Scientist: The target is a DNA-binding helix-turn-helix protein from Olsenella: MSLQLKRIRKERGLTQRVMAEKLNVDWRTYGAWERGAHSISLAQAYECAEVLGCSIDEIAGHNTKKIYEDPYQAELNRCWNAMGERRKAALLVTARDAVMAERGDAQRNSLGEGVA

The starting antibody Fv is: VH: QVQLQQPGAELVKPGASVKLSCKASGYTSPYYFMHWVKQRPGRGLEWIGRIFFASGNTKYNEKFKSKATLTVDKPSSTAYMQLSSLTSEDSAVYYCARRIEIGFLEAFYWGQGTTVTVSS VL: QAVVTQESALTTSPGETVTLTCRSSTGAFKPYHRINWVQEKPDHLFTGLIGGTSNRAPGVPARFSGSLIGNKAALTITGAQTEDEAIYFCALRSGGDMVFGGGTKLTVL

The predicted pose of the binder on its target:
Amino acid sequence: MSLQLKRIRKERGLTQRVMAEKLNVDWRTYGAWERGAHSISLAQAYECAEVLGCSIDEIAGHNTKKIYEDPYQAELNRCWNAMGERRKAALLVTARDAVMAERGDAQRNSLGEGVA
Amino acid sequence: QVQLQQPGAELVKPGASVKLSCKASGYTSPYYFMHWVKQRPGRGLEWIGRIFFASGNTKYNEKFKSKATLTVDKPSSTAYMQLSSLTSEDSAVYYCARRIEIGFLEAFYWGQGTTVTVSS
Amino acid sequence: QAVVTQESALTTSPGETVTLTCRSSTGAFKPYHRINWVQEKPDHLFTGLIGGTSNRAPGVPARFSGSLIGNKAALTITGAQTEDEAIYFCALRSGGDMVFGGGTKLTVL
């Protein structure tokens, strides 16, 4: 597993010196973290994530897709990421309506059990 | 439940210093940011700075860099902010706000605030 | 040195959908910007509603949602309730710094 610090930093348009400045560390120390010459602590990873606006999983190079155990959730995420804002809004309305309907079914089932 | 305990009020004299406490409970990990925020009537909210509890590393709003000092005491799960050289401009309510981040989940938990009154 | 701007006041009615907005002087929000929404009720009661731009905090009612719309961050209250009358602040976190907007006073009549 290799750290993704360099890639993410470049995507944000930051130099190593600016990154180090935002972290309050020496720029040579920060450079050593990117090269893998020195290990970083978990605390240092949290600080990097805060400056970069990303997750620790992203820094570690973890593919969070493999952590999902529910294939329906994984498919919903893929569809969501492929949509524009208008269609996302429409999908949310449908999802909220489905939640309301589910609550209604639970209430009818509870009332049916209570009538005896 | 995540809770932050702040003393309700501090009455201090001009020129003195005060050390405000924020005791955290209900979340045992030290991997979180504690933020401090100033509120004066009609002036909204001002971010003072933050400290990463596990490391003690700080970042400050430049406006407050010479006014505030943030520290932590790990055994007591308490964060501190010291305000120095107090003037009437420092009379305000000061909040701590604990930010917890696990993956992409993020939550802020606010203390009830400490009212600091600077008067002779 | 971003300046974050919010509506000063909005009025809605119970059951209505209302959207509060938040914008930065530096332009559109990027995916790596983090927007927080905080509710202030009387006696300085602050409750974090939304973190990470769209993540509802534990215990926050589902009627609250956060999103990005165009150049702005948005807090949407779907089916506003009278207890939602409060001041709402957005906060931008970027590069390790944090900046608050001026707050929106929401009145529910």

Numbering sequentially along each chain, where does it sit?

Colleague: Mainly on the target helix carrying Leu42, Ala43, Tyr46, Glu47 and Glu50. Heavy-chain Tyr31, Phe33 and Phe52 pack along it. Heavy-chain Arg50 pairs with target Glu47, heavy-chain Arg99 and light-chain Arg93 pair with target Glu50, and light-chain Tyr32 rests against target Arg12. All structures and binding changes here are predictions, not measurements.

Scientist: What is the verdict on heavy-chain Arg99→Asn + light-chain Gly95→Arg?

Colleague: Very unfavourable; predicted binding drops sharply, and the variant has no reliable pose. Asn cannot replace the CDR-H3 arginine's salt bridge to target Glu50, while the new CDR-L3 arginine brings positive charge near target Lys22. Either could be responsible.

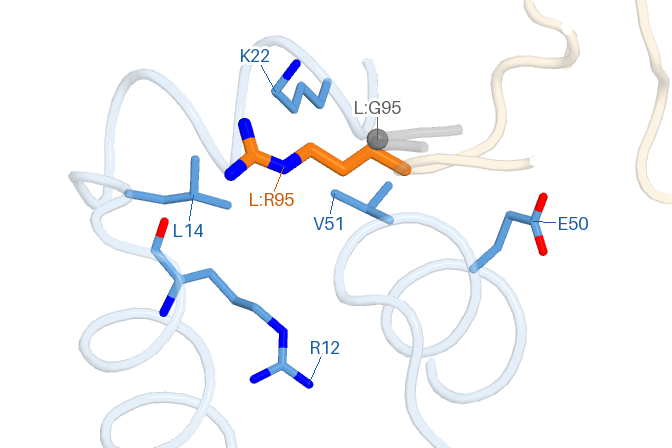
Light-chain Gly95→Arg on the earlier pose, near target Arg12, Leu14, Lys22, Glu50 and Val51, with the old residue gray, the new orange and the target blue. Here and below, any dashes link polar atoms that lie close in one sampled model; a bond that most other predictions lack is treated as absent in the text.

Scientist: Does heavy-chain Phe52→Ile + Ser55→Asp lose or gain affinity?

Colleague: It loses a great deal of predicted affinity, again without a trustworthy pose. In CDR-H2, Phe52 covers target Ala43 and Tyr46, and Ser55 grazes target Ala43 and Glu47. Ile may fit poorly, or Asp may repel that glutamate.

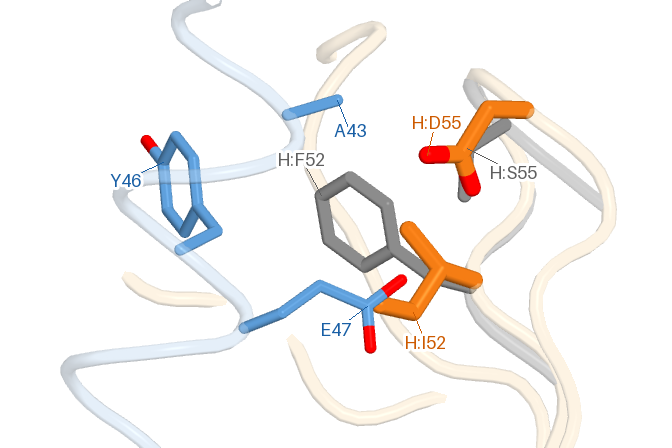
Heavy-chain Phe52→Ile + Ser55→Asp on the earlier pose, beside target Ala43, Tyr46 and Glu47.

Scientist: Would heavy-chain Phe52→Leu + light-chain Ser94→Asp loosen the hold?

Colleague: No, the modelled hold tightens, making this the best design so far. Leu keeps target Ala43 and trades Tyr46 for Glu47. Asp forms a salt bridge with target Lys22, where Ser had no lasting contact. The pose shifts, and heavy-chain Phe33 picks up target Tyr46, while heavy-chain Lys59 hydrogen-bonds to the target's Lys22 backbone. Both replacements carry forward, with the credit unresolved.

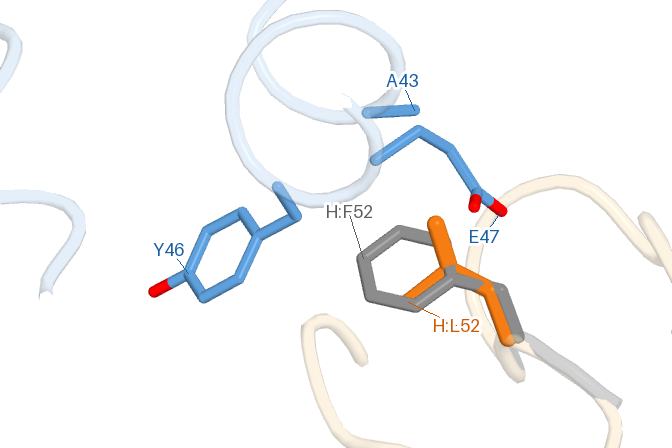
Heavy-chain Phe52→Leu in the new pose, with target Ala43, Tyr46 and Glu47.

Scientist: How do you rate light-chain Gly95→Leu?

Colleague: Favourable; predicted binding rises, so it joins the best design so far. Gly only brushes target Glu50 and Val51, whereas Leu packs against target Leu14, Lys22 and Val51. Covering this largely nonpolar patch apparently outweighs the losses, which include both polar links to target Lys22.

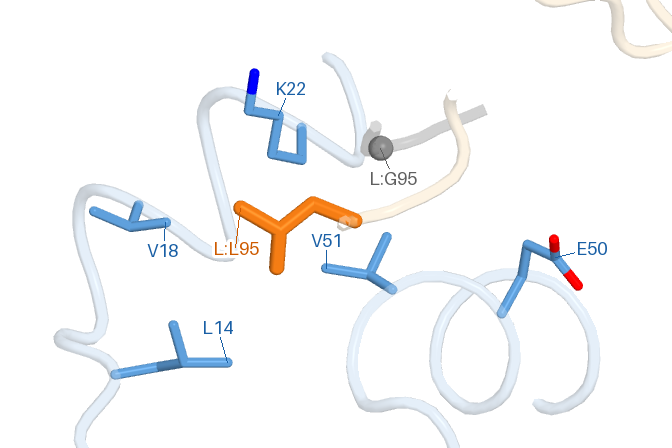
Light-chain Gly95→Leu among target Leu14, Val18, Lys22, Glu50 and Val51.

Scientist: Which way does affinity go with heavy-chain Glu101→Ile + light-chain Phe29→Val?

Colleague: It gains in the prediction, and both enter the best design so far. The CDR-H3 glutamate sits near target Glu50, while Ile is uncharged and only skims target Tyr46 and Glu50. Relieved repulsion is a plausible reason, though the light-chain replacement could contribute without touching the target. Light-chain Asp94 now pairs with target Arg12, and light-chain Leu95 loses target Val51.

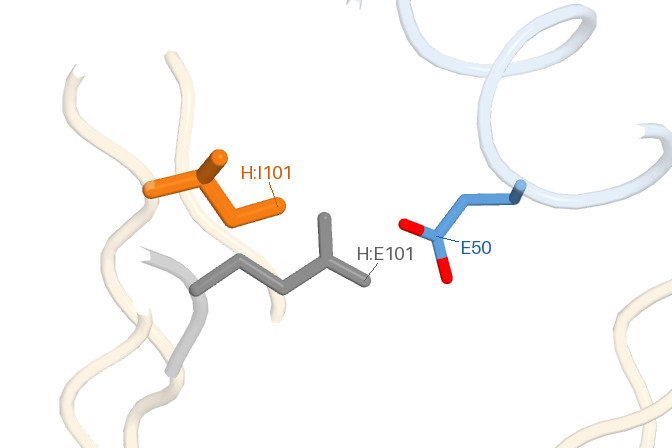
Heavy-chain Glu101→Ile near target Glu50.

Scientist: Does light-chain Asp97→Leu weaken the grip?

Colleague: No, the computed grip is about the same. Neither side chain makes steady contact with the target. Heavy-chain Lys59 regains its hydrogen bond to the target's Lys22 backbone, without evident benefit, so Asp stays.

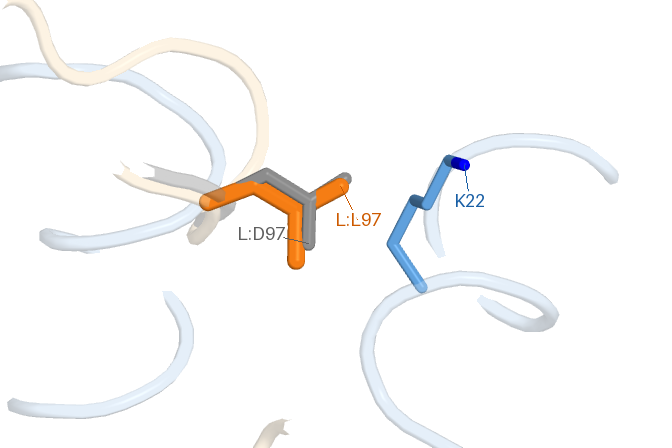
Light-chain Asp97→Leu, shown with target Lys22.

Scientist: What verdict would you give heavy-chain Leu52→Phe + Arg99→His?

Colleague: Unfavourable; predicted binding falls. Phe returns to target Tyr46 in place of Glu47, and heavy-chain Asn57 loses its hydrogen bond to that glutamate. His, shorter and mostly neutral, gives up the salt bridge to target Glu50, which now has heavy-chain Glu106 nearby. Both changes plausibly cost something.

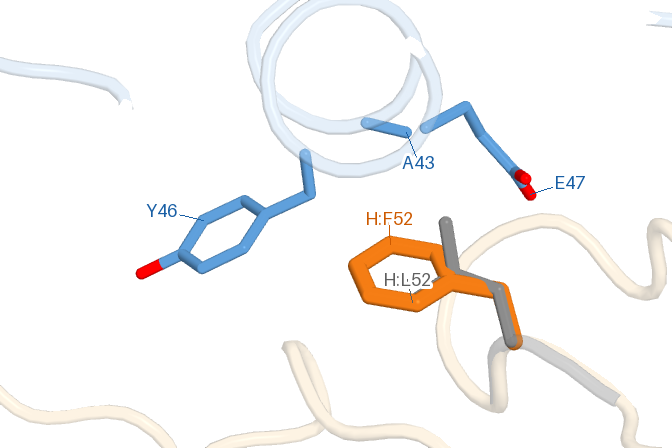
Heavy-chain Leu52→Phe in the new pose, beside target Ala43, Tyr46 and Glu47.

Scientist: Is heavy-chain Ser29→Phe a loss or a gain?

Colleague: Neither, by prediction, so Ser stays. This CDR-H1 serine has no stable target contact, and Phe only grazes target Tyr46, probably burying little surface. Meanwhile heavy-chain Phe104 leaves target Thr64.

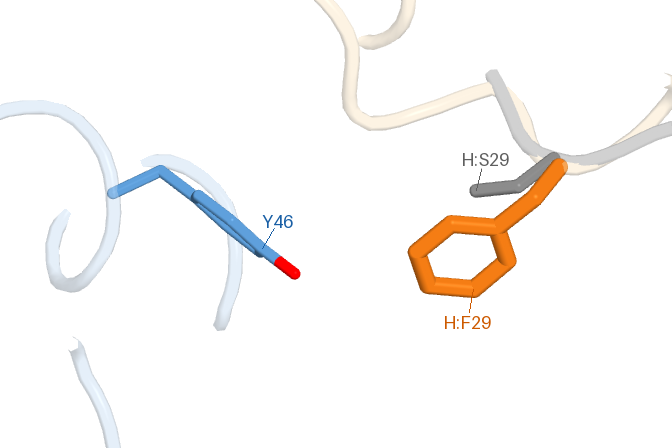
Heavy-chain Ser29→Phe in the new pose, near target Tyr46.

Scientist: Would combining heavy-chain Ser29→Phe + light-chain Asp97→Leu loosen the hold?

Colleague: No, the expected hold is essentially unchanged. The contacts repeat those of the separate variants: Phe brushes target Tyr46, and Leu stays out of the interface. Neither is kept.

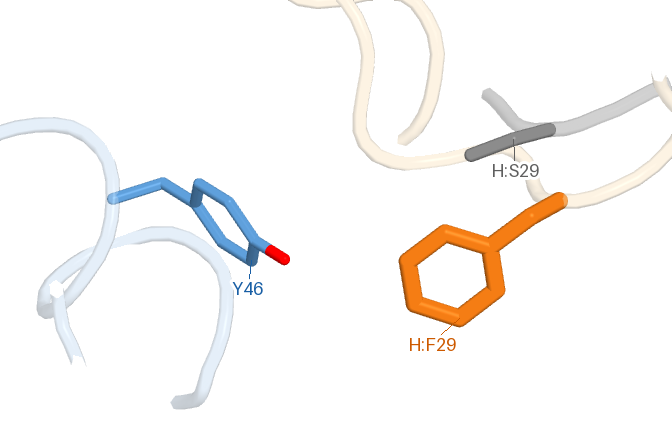
Heavy-chain Ser29→Phe with target Tyr46.

Scientist: How do you judge heavy-chain Ser55→Thr + light-chain Leu95→Phe?

Colleague: Unfavourable; modelled binding goes down. Thr loses Ser's light touch on target Glu47. Phe adds target Arg12 and Val51 to the contacts Leu makes, but the pose shifts and light-chain Asp94 loses its salt bridge to target Arg12. The ring may crowd that pairing, although Thr could share the blame.

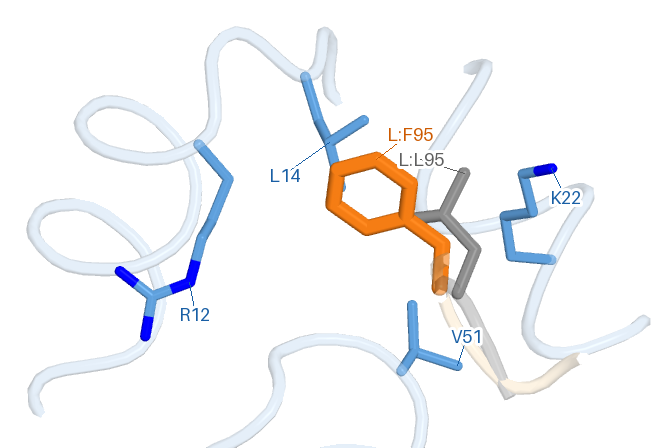
Light-chain Leu95→Phe among target Arg12, Leu14, Lys22 and Val51.

Scientist: Does heavy-chain Phe104→Tyr gain or lose affinity?

Colleague: Predicted affinity stays about level, and Phe remains. It lies against target Thr64, whereas Tyr finds no steady partner as the pose shifts. That CDR-H3 contact seems dispensable.

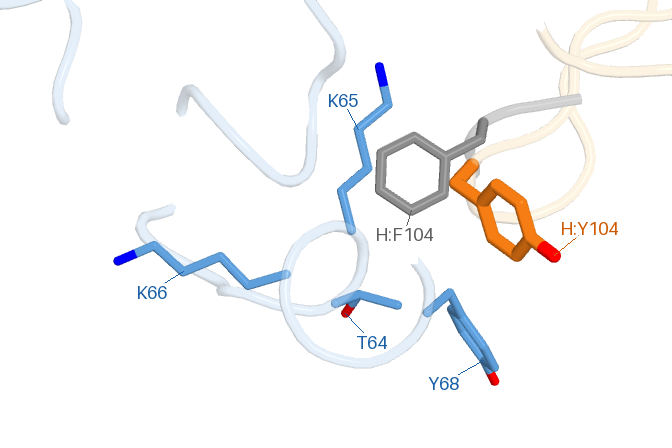
Heavy-chain Phe104→Tyr near target Thr64, Lys65, Lys66 and Tyr68.

Scientist: Would you expect light-chain Arg56→Asp to loosen things?

Colleague: No, the computed hold barely changes, so Arg stays. Neither residue engages the target from this CDR-L2 position, which probably explains why reversing the charge matters so little.

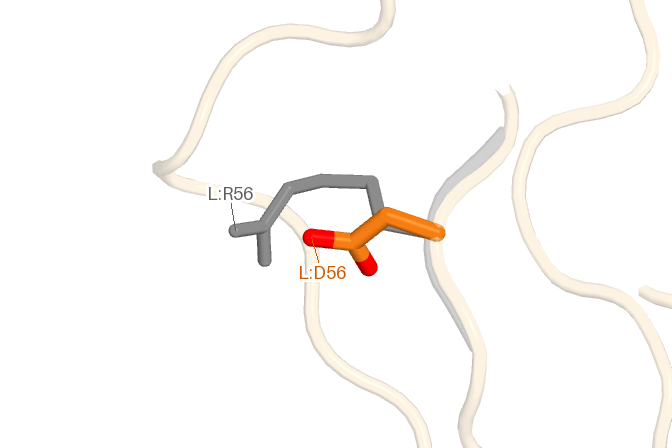
Light-chain Arg56→Asp in the new pose, with no target residue close enough to draw.

Scientist: And your verdict on heavy-chain Leu52→Tyr?

Colleague: Very unfavourable; predicted binding falls steeply. Tyr packs against target Ala43 and Tyr46 instead of Ala43 and Glu47, and the pose moves. Heavy-chain Tyr31 loses target Ala43 and Tyr46, and heavy-chain Asn57 loses its hydrogen bond to target Glu47. The starting Phe is accommodated here, so the ring and hydroxyl together may be too much for the neighbouring residues.

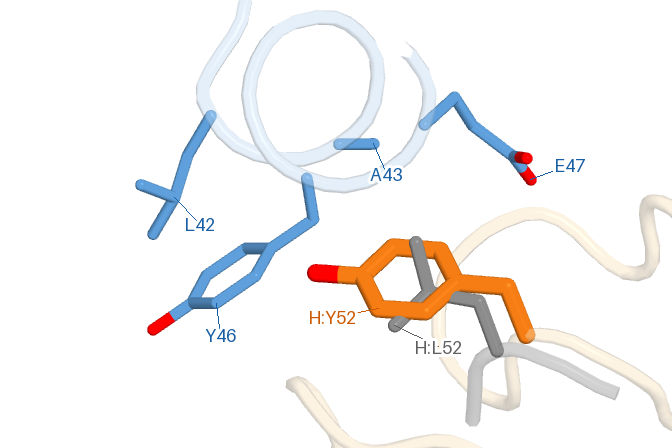
Heavy-chain Leu52→Tyr against target Leu42, Ala43, Tyr46 and Glu47.

Scientist: Does affinity rise or fall with heavy-chain Tyr31→Ile + Asn57→His?

Colleague: It is predicted to fall. Ile retains target Leu42 and Tyr46 but misses Ala43, while His preserves Asn's hydrogen bond and packing with target Glu47. Heavy-chain Phe104 also leaves target Thr64. Losing the broad CDR-H1 ring is the likelier cause, though it isn't isolated.

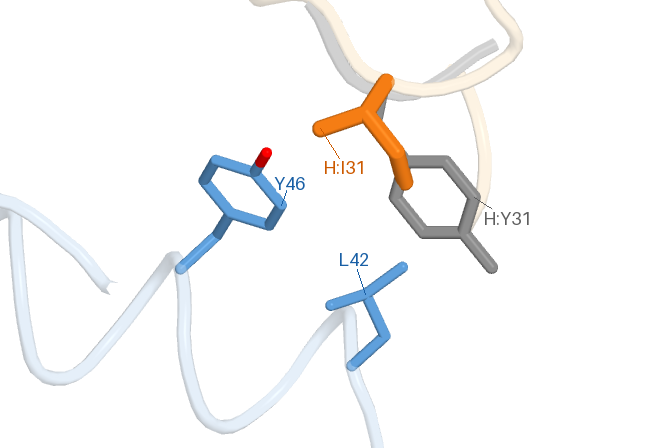
Heavy-chain Tyr31→Ile in the new pose, with target Leu42 and Tyr46.

Scientist: Would heavy-chain Phe104→Arg + light-chain Arg93→His slacken the hold?

Colleague: No, the modelled hold is about the same, and neither is kept. Arg exchanges packing on target Thr64 for a like charge near target Lys66, and His gives up a salt bridge to target Glu50. Both look costly, so the contacts don't explain this result.

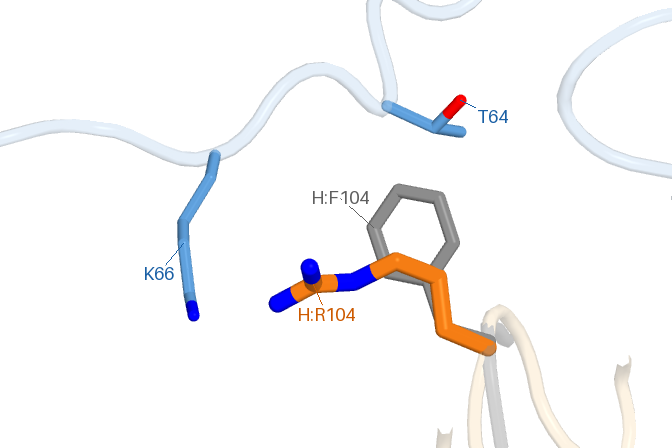
Heavy-chain Phe104→Arg in the new pose, near target Thr64 and Lys66.

Scientist: Which design is best overall?

Colleague: The one with heavy-chain Phe52→Leu + Glu101→Ile and light-chain Phe29→Val + Ser94→Asp + Gly95→Leu. It is predicted to bind far better than the start, with a confidently modelled interface: VH: QVQLQQPGAELVKPGASVKLSCKASGYTSPYYFMHWVKQRPGRGLEWIGRILFASGNTKYNEKFKSKATLTVDKPSSTAYMQLSSLTSEDSAVYYCARRIIIGFLEAFYWGQGTTVTVSS VL: QAVVTQESALTTSPGETVTLTCRSSTGAVKPYHRINWVQEKPDHLFTGLIGGTSNRAPGVPARFSGSLIGNKAALTITGAQTEDEAIYFCALRDLGDMVFGGGTKLTVL

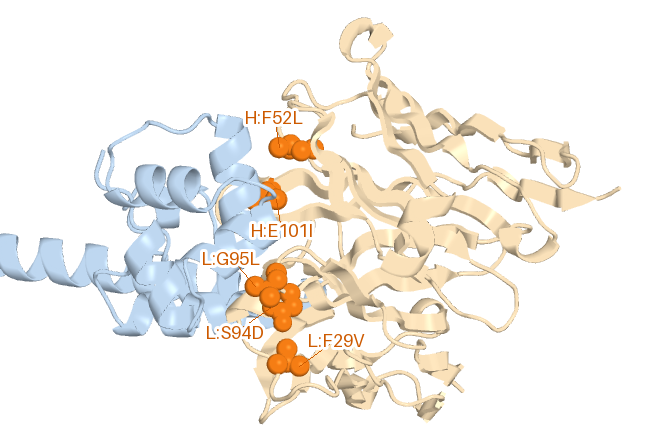
The final complex, with the target pale blue, the binder pale orange and side chains that differ from the start as orange spheres.

Scientist: What does this target want from a binder?

Colleague: The predictions favour nonpolar cover over target Leu42, Ala43 and Tyr46, supplied by aromatic heavy-chain Tyr31 and Phe33 and the smaller heavy-chain Leu52. Target Glu47 and Glu50 suit positive or hydrogen-bonding partners, namely heavy-chain Arg50, Asn57 and Arg99, with an uncharged residue at heavy-chain 101. Light-chain Arg93 also pairs there but may matter less. Nearby, light-chain Leu95 covers target Leu14 and Lys22, and acidic light-chain Asp94 meets target Arg12.

They most clearly disfavour Tyr at heavy-chain 52. Paired replacements also suggest avoiding acids near the target's glutamates, Arg or Phe at light-chain 95, and loss of heavy-chain Arg99 or Tyr31. Peripheral replacements at heavy-chain 29 and 104 or light-chain 56 and 97 offer no clear predicted gain.